# Reviewing a minibinder interface with a bacterial HEPN domain protein

Target, a bacterial HEPN domain-containing protein (possibly a single domain of it): MNTHVEKWLNYAKADLEAAEVLVTHPKSFYSYQLTVLHCHQAIEKILKTFIVSNGGMPKKVHNLIYLLQESGLKLSKEIEEYVATLNPHYQPARYPDITYKGPILRYNEKTAKEHFKNTKEAFECIEKNIIQKK

Starting design, a 93-residue minibinder: MTRKEALEEFKKLMKEDKDVKEAQKKAEKDEDKFDDFLNAIFDLIASAPNSEKSKKVTIHFAEIAVKSKIPKELFDNMDKDKDLQDALIDLFQ

Modelled complex:
């Protein structure tokens, strides 16, 4: 793994680590919303890491479904469905007025823990494809 | 609702959405702004109240977007993609 790919991977890992801290040591209601934001960002960056590892230049797009398709990765249907479920959380998790665009998204301990669990599974699957690159 | 009617309704929403409209103008003048145009369209799709139908539209739109480099190519690809058009029919019903 070259230094450029490693830097991308470390940035992606940092978001996963942030999500873990927030969901396990919450300080406020907003900790759960930030958990999901960091889950989204972890997946965005690990997908971009995979694209970079294959010699590509990832687009400046935040949509996870787009990035998964751009990557050419073939993941289980369950993981791909979760990535699609995580995808809309980019915008609401960043803006205090999240009810202005799209459906109301629930951020609480249960949903944040579910997001972190599923994000970690997807992240590790994508990471294996980077490390075991064929 | 026909595939053509669904696609034209989607194009109308894109023209009416301030963020998509502004991003389209920039992308028509500068290819480096195309990603911003895609992001604005993805946000428009995500704004739909039925998240399951919105997800389906996002999936098919993303397949088109990966193949496109400029707005003209994107619109040409949308015109040809029946799966996207069928997903839009479902979304608007």
């Amino acid at each position: 793994m070259n230094t450029h790919v490693e830097k991308w991977l470390n940035y992606a890992k940092a978001d996963l680590e942030a999500a873990e801290v927030l969901v396990t040591h919450p300080k406020s209601f907003y900790s759960y919303q930030l958990t999901v934001l960091h889950c989204h960002q972890a997946i965005e960056k690990i997908l971009k890491t995979f694209i970079v590892s294959n010699g590509g230049m990832p687009k400046k797009v935040h949509n996870l479904i787009y990035l998964l398709q751009e990557s050419g990765l073939k993941l289980s249907k369950e993981i791909e469905e979760y990535v699609a479920t995580l995808n809309p959380h980019y915008q609401p998790a960043r803006y205090p007025d999240i009810t202005y665009k799209g459906p109301i998204l629930r951020y609480n301990e249960k949903t944040a823990k579910e997001h972190f669990k599923n994000t970690k599974e997807a992240f590790e699957c994508i990471e294996k494809n980077i490390i075991q690159k064929k | 609702m026909t595939r053509k009617e669904a696609l034209e309704e989607f194009k109308k929403l894109m023209k009416e959405d301030k963020d998509v409209k502004e991003a389209q103008k920039k992308a028509e003048k500068d290819e480096d702004k195309f990603d911003d145009f895609l992001n604005a369209i993805f946000d428009l799709i995500a704004s739909a109240p039925n998240s399951e139908k919105s997800k389906k539209v996002t999936i098919h739109f993303a397949e088109i977007a990966v193949k496109s480099k400029i707005p003209k190519e994107l619109f040409d690809n949308m015109d040809k993609d029946k799966d996207l058009q069928d997903a839009l029919i479902d979304l608007f019903q």

The site spans both loops and helices of the target. A loop running from K59 to N63 leads into a helical surface bearing I65, Y66, Q69 and E70. Nearby are the helical residues A84, T85, N87, P88 and Q91, and a loop stretch containing Y100 to P103 and L105. The starting binder meets the target mainly through its third and fourth helices.

All structures and binding effects described here are computed, and none has been measured in the laboratory. Each design makes substitutions in the binder and is compared with the best design so far, beginning with the starting sequence.

## 1. D35->E/F42->S

Both substitutions fall in helix 3. Binder D35 lies against target K59, K60 and V61 and hydrogen-bonds to the K60 backbone, while binder F42 rests on target V61, N63 and Y66.

Predicted affinity is much lower, and the binder has no reliable placement on the target. Glutamate keeps the charge at 35 but lengthens its reach, and serine replaces a broad aromatic surface with a small polar group. Either could disturb the fit, and this pair cannot separate them.

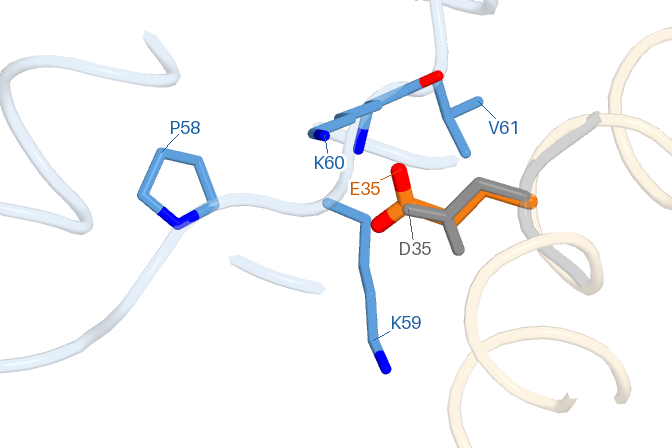
D35->E overlaid on the earlier pose beside target P58, K59, K60 and V61, with the old side chain gray, the new one orange and target residues blue. Throughout, dashed lines are the polar contacts of just the one model drawn; the discussion ignores those that don't recur across predictions.

## 2. F42->A

Here the only change is to binder F42, whose ring covers target V61, N63 and Y66.

The substitution is predicted to destabilize the complex severely, leaving the binding mode uncertain. Alanine suits a helix well, so the likelier cause is lost packing: a methyl group cannot fill the space the ring occupies. Losing the ring could also account for design 1.

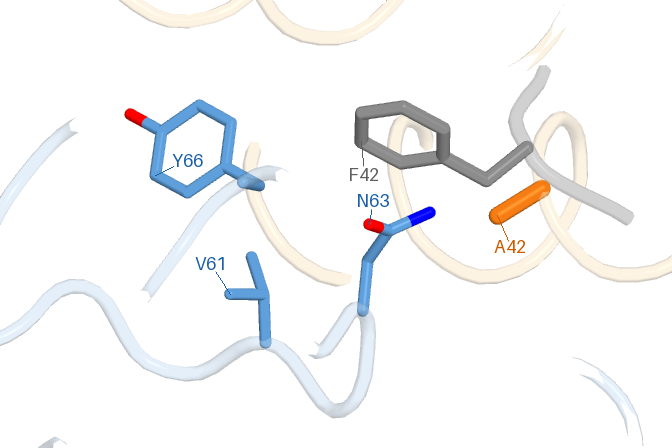
F42->A with target V61, N63 and Y66.

## 3. N50->D/S51->L

Binder N50 and S51 sit in the loop between helices 3 and 4. Neither is in steady contact with the target.

This design ranks higher and becomes the best design so far, so both substitutions carry forward. L51 settles against target P88 and P103, while D50 remains without a steady partner. Proline rings offer nonpolar surface that leucine can cover better than serine, which makes L51 the plausible source of the gain. Neither change is tried alone, however, and D50 might contribute through charge or loop shape.

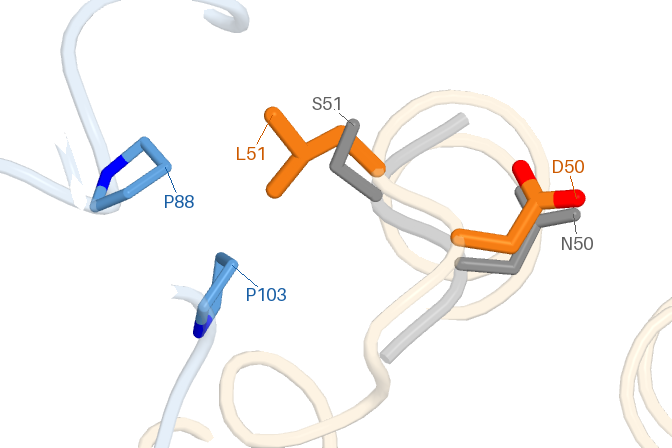
S51->L and N50->D with target P88 and P103.

## 4. D35->V/F42->A

Binder D35 follows the target's K59 to V61 segment and bonds to the K60 backbone. It is changed together with F42, the ring over target V61, N63 and Y66.

The pair ranks far lower, with no dependable bound arrangement. Valine has no side-chain group for hydrogen bonding, but F42->A already causes a comparable drop in design 2. The result therefore says little about position 35, though it suggests that the new loop cannot make up for these changes.

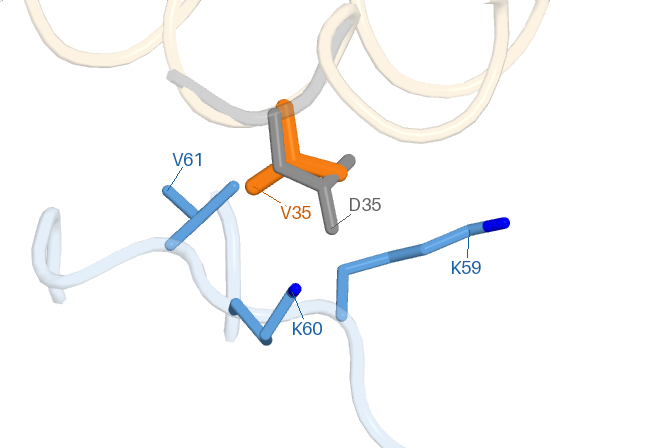
D35->V superposed on the earlier pose, with target K59, K60 and V61.

## 5. D35->F/K55->F

Phenylalanine replaces two charged binder residues. D35 bonds to the target's K60 backbone, and K55, in helix 4, packs against target A84 and forms a salt bridge with target E81 in the best design so far.

The complex is predicted to be much less stable, and its geometry is unresolved. Neither ring can reproduce the polar interaction it replaces, and both add bulk. These are reasonable explanations, but the loss cannot be assigned to one position.

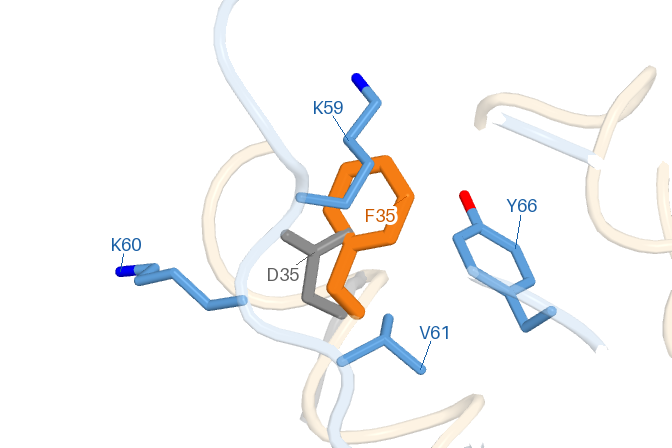
D35->F placed on the earlier pose near target K59, K60, V61 and Y66.

## 6. E63->K

This substitution reverses a charge in helix 4. Binder E63 contacts target Q69 through a hydrogen bond from its own backbone.

Predicted affinity is far lower, and no convincing pose emerges. The contacts do not explain this, since lysine has the same backbone atoms. The acidic side chain may matter to the binder's own structure or overall charge, but that is conjecture.

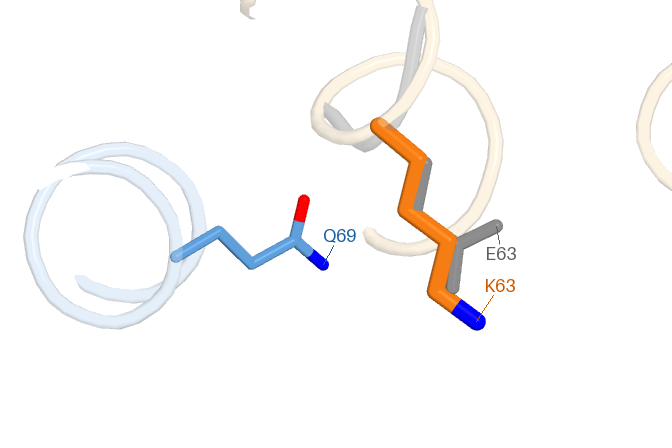
E63->K overlaid on the earlier pose with target Q69.

## 7. D19->I/A48->S

Binder D19, in helix 2, forms a salt bridge with target K101 in the starting design but has no steady contact in the best design so far. Binder A48, in the loop after helix 3, only grazes target P103.

The design ranks much lower and cannot be positioned reliably. Such marginal contacts do not account for so large a change. An indirect effect on the binder's fold or loop is possible from either substitution.

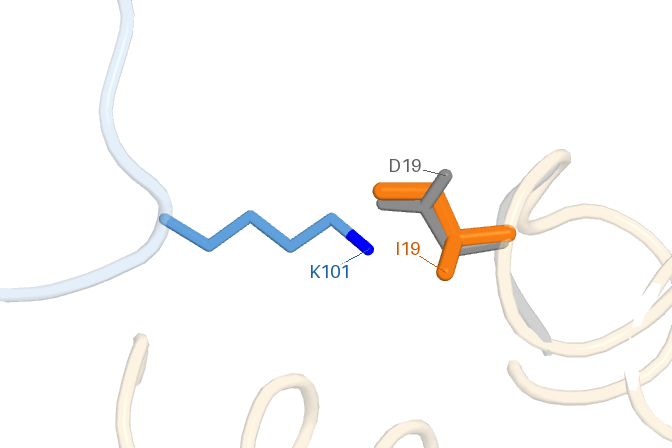
D19->I superposed on the earlier pose with target K101.

## 8. F42->M/K55->Y

Methionine replaces binder F42 over target V61, N63 and Y66. Tyrosine replaces binder K55, which touches target A84 and pairs with target E81.

Together they are predicted to destabilize the complex greatly, although a pose is still obtained. M42 reaches the same target residues as the ring, and Y55 lies on target I65 and A84 without the salt bridge.

Other contacts shift as well. Binder D35 gains a salt bridge with target K59 but leaves V61, binder L38 moves from target Y66 to K59, and binder E63 loses its backbone bond to target Q69. This suggests that the helices sit differently, through either substitution or both. Keeping the same neighbors at position 42 does not guarantee the same fit.

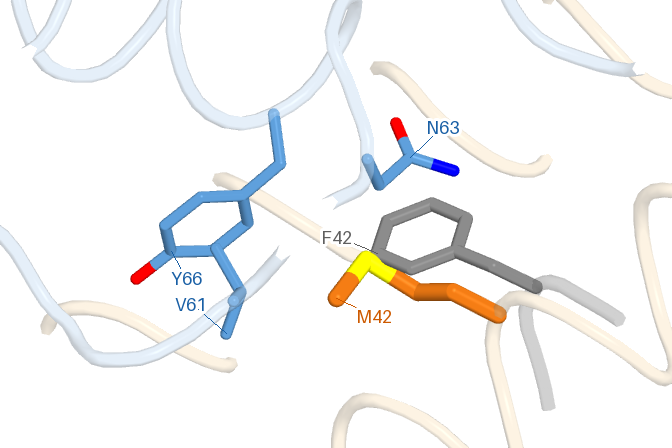
F42->M with target V61, N63 and Y66.

## 9. L38->K

Binder L38 sits one helical turn from F42 and packs against the ring of target Y66.

With lysine here, predicted affinity is much lower and the binding mode is undetermined. The likely cost is that of putting a charge into a nonpolar contact. The target's nearby K59 and K60 may make a positive charge still less suitable.

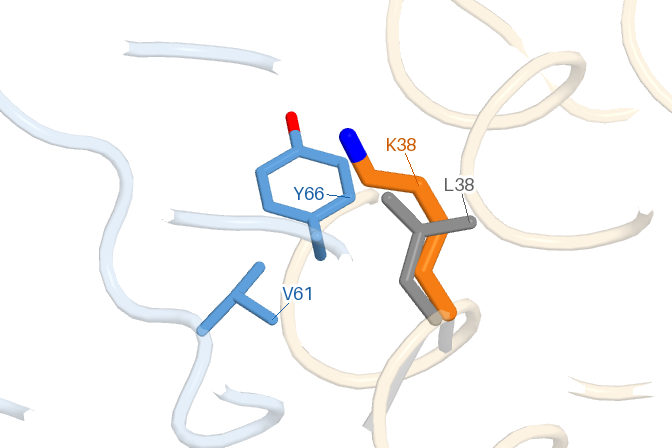
L38->K placed on the earlier pose beside target V61 and Y66.

## 10. A46->E

Binder A46, near the end of helix 3, makes only glancing contact with target G102 and P103.

Glutamate is predicted to stabilize the complex, and this becomes the best design so far, with E46 carried forward alongside D50 and L51. The new side chain hydrogen-bonds to target N63 and N87. Asparagine amides can donate hydrogen bonds to a carboxylate, and glutamate appears long enough to reach partners that alanine leaves unused. As the only change, it can be credited with the gain.

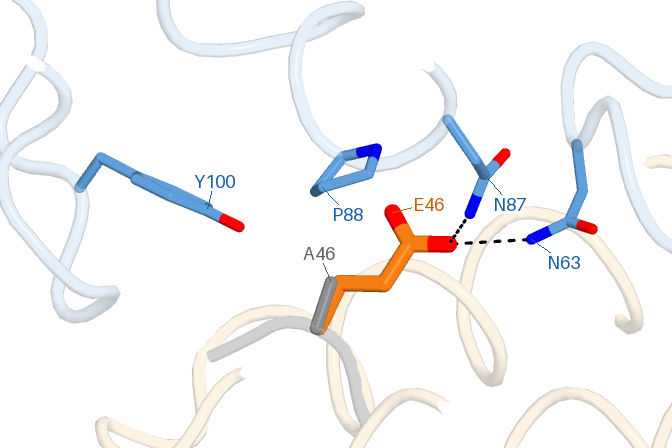
A46->E with target N63, N87, P88 and Y100.

## 11. I59->H

Binder I59, in helix 4, packs against target I65, and its backbone hydrogen-bonds to target Q69.

This design ranks lower. H59 keeps the backbone bond and adds a side-chain bond to target Q69, but gives up the packing on I65. Farther away, binder E46 loses its bonds to target N63 and N87. The added polar contact seems a poor exchange for a nonpolar fit that may also help hold helix 3 in position.

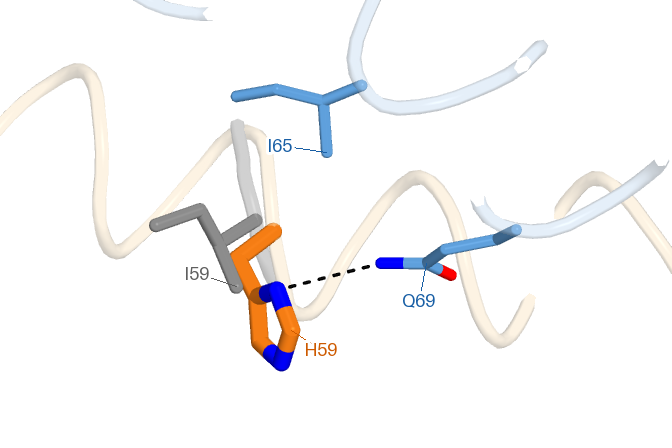
I59->H with target I65 and Q69.

## 12. F42->N

Asparagine takes the place of binder F42, which still rests on target V61, N63 and Y66 in the best design so far.

Predicted affinity is far lower, with no trustworthy pose. An amide could in principle pair with target N63, but it is small and polar where V61 and Y66 offer nonpolar surface. As with alanine, the missing ring is the likely problem, even with E46 now present.

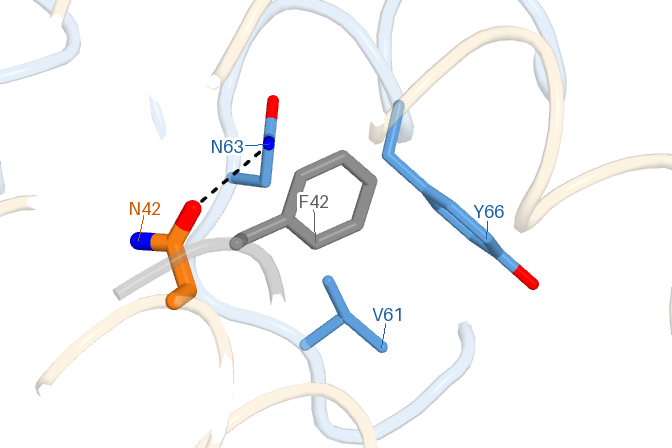
F42->N with target V61, N63 and Y66.

## 13. D43->N

Binder D43, in helix 3, hydrogen-bonds to target Q91 in the best design so far. Asparagine keeps nearly the same shape and removes the charge.

The change is predicted to destabilize the complex sharply, and the binder's placement becomes uncertain. Asparagine can also hydrogen-bond to glutamine, so that contact alone does not explain the size of the effect. The carboxylate may be a stronger acceptor here, or its charge may suit a site bordered by lysines.

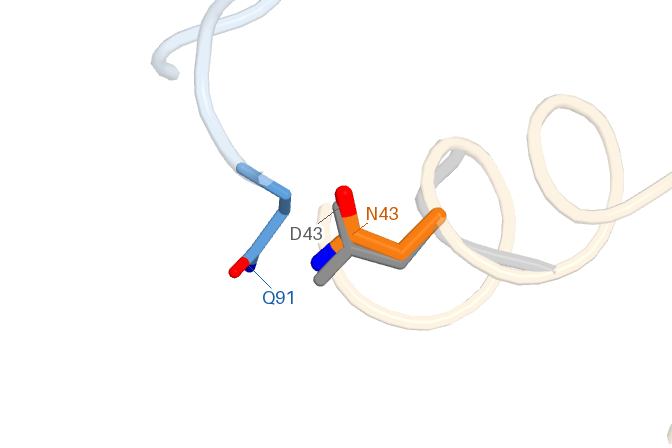
D43->N overlaid on the earlier pose with target Q91.

## 14. A48->Q/E63->Y

Both residues become larger. Binder A48 brushes target P103 from the loop, and binder E63 bonds through its backbone to target Q69.

The result ranks far lower and lacks a well-defined binding mode. The old contacts offer no clear explanation. This design shares the loss of E63 with design 6 and the loss of A48 with design 7, so either position could be responsible.

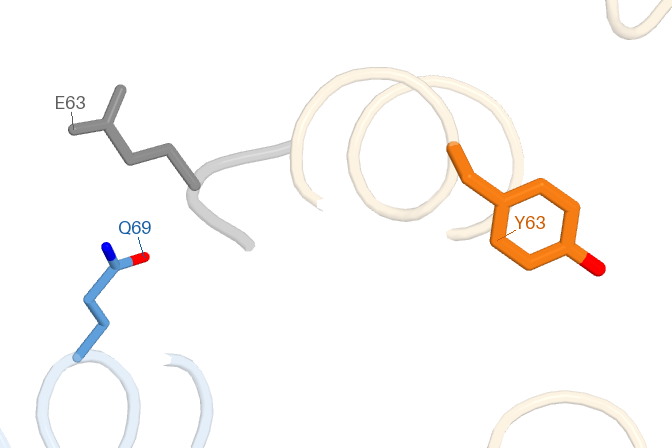
E63->Y superposed on the earlier pose with target Q69.

## 15. D35->H/F42->Y

Histidine replaces binder D35 at the target's K59 to V61 segment, where the aspartate bonds to the K60 backbone. Tyrosine adds a hydroxyl to the binder F42 ring over target V61, N63 and Y66.

Predicted affinity is much lower, and no reliable complex structure results. Histidine removes a negative charge beside the target's lysines, while the hydroxyl may lack room or a bonding partner. Their effects cannot be told apart.

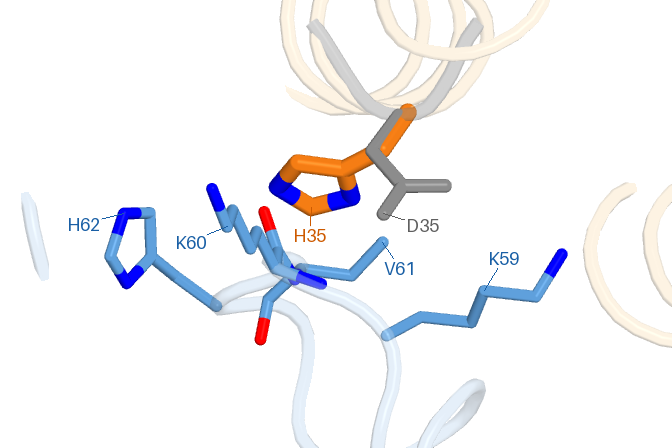
D35->H placed on the earlier pose with target K59, K60, V61 and H62.

## 16. D43->G/E46->K

These substitutions replace neighboring acids on helix 3. Binder D43 hydrogen-bonds to target Q91, and binder E46 to target N63 and N87.

The pair is predicted to destabilize the complex greatly, leaving the pose in doubt. Glycine removes a side chain and tends to loosen helices, and lysine cannot accept hydrogen bonds as glutamate does. Both changes are plausible causes, but design 13 shows that altering D43 can be enough, so the cost of K46 is unknown.

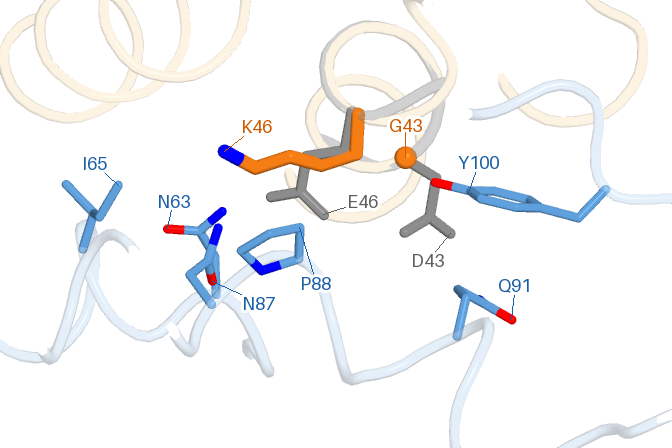
E46->K and D43->G overlaid on the earlier pose with target N63, I65, N87, P88, Q91 and Y100.

## 17. F42->Y/T58->L

Tyrosine replaces binder F42 against target V61, N63 and Y66. Leucine replaces binder T58, a helix 4 residue that packs on target I65.

This design ranks much lower, without a credible bound position. Leucine suits an isoleucine partner chemically but may be too large for the space. Y42 is shared with design 15, which casts suspicion on the hydroxyl, although it is never tried alone.

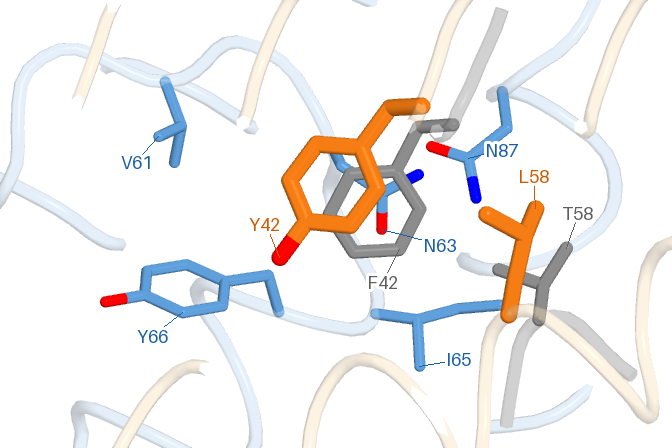
F42->Y and T58->L superposed on the earlier pose with target V61, N63, I65, Y66 and N87.

## The best design overall

Design 10, which differs from the starting sequence by A46->E/N50->D/S51->L, is the best overall. It ranks far higher than the start, and its interface is predicted with confidence.

Final sequence: MTRKEALEEFKKLMKEDKDVKEAQKKAEKDEDKFDDFLNAIFDLIESAPDLEKSKKVTIHFAEIAVKSKIPKELFDNMDKDKDLQDALIDLFQ

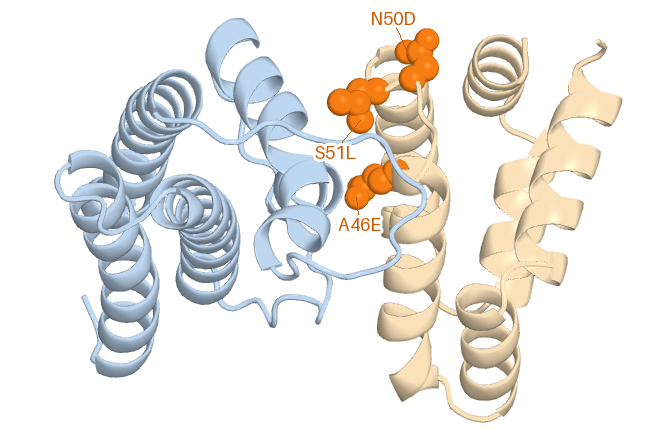
The whole final complex, with the target pale blue, the binder pale orange and the side chains that differ from the start as orange spheres.

## What this target wants from a binder

The predictions favor a nonpolar center over target V61, I65 and Y66. Binder F42 has the strongest support, since every design that replaces it ranks far lower, including the single changes to alanine and asparagine. Binder L38 against target Y66 and binder I59 against target I65 are also favored over the charged or polar replacements tried. Binder T58, A62, A65 and V66 complete the packing along the target's I65 to E70 surface, though none is tested alone.

Around that center, the predictions favor acids facing the target's polar groups: binder E46 toward N63 and N87, and binder D43 toward Q91. Binder D35 and N39 hydrogen-bond to the backbone of the target's K60 to H62 segment. Keeping them is prudent, but D35 is only ever changed alongside another residue, and N39 is untested.

At the edge, the favored binder loop carries D50 and L51, with the leucine resting on target P103 in the final model. Binder K55 lies on target A84, and both designs with an aromatic residue there rank far lower, each with a second substitution.

The predictions argue against shrinking position 42, charging position 38, neutralizing D43, or trading the packing at 59 for a hydrogen bond. They also favor glutamate over lysine at 63, for reasons its contacts do not reveal. The predicted gains come from positions that barely engage the target at first, with the existing center left intact.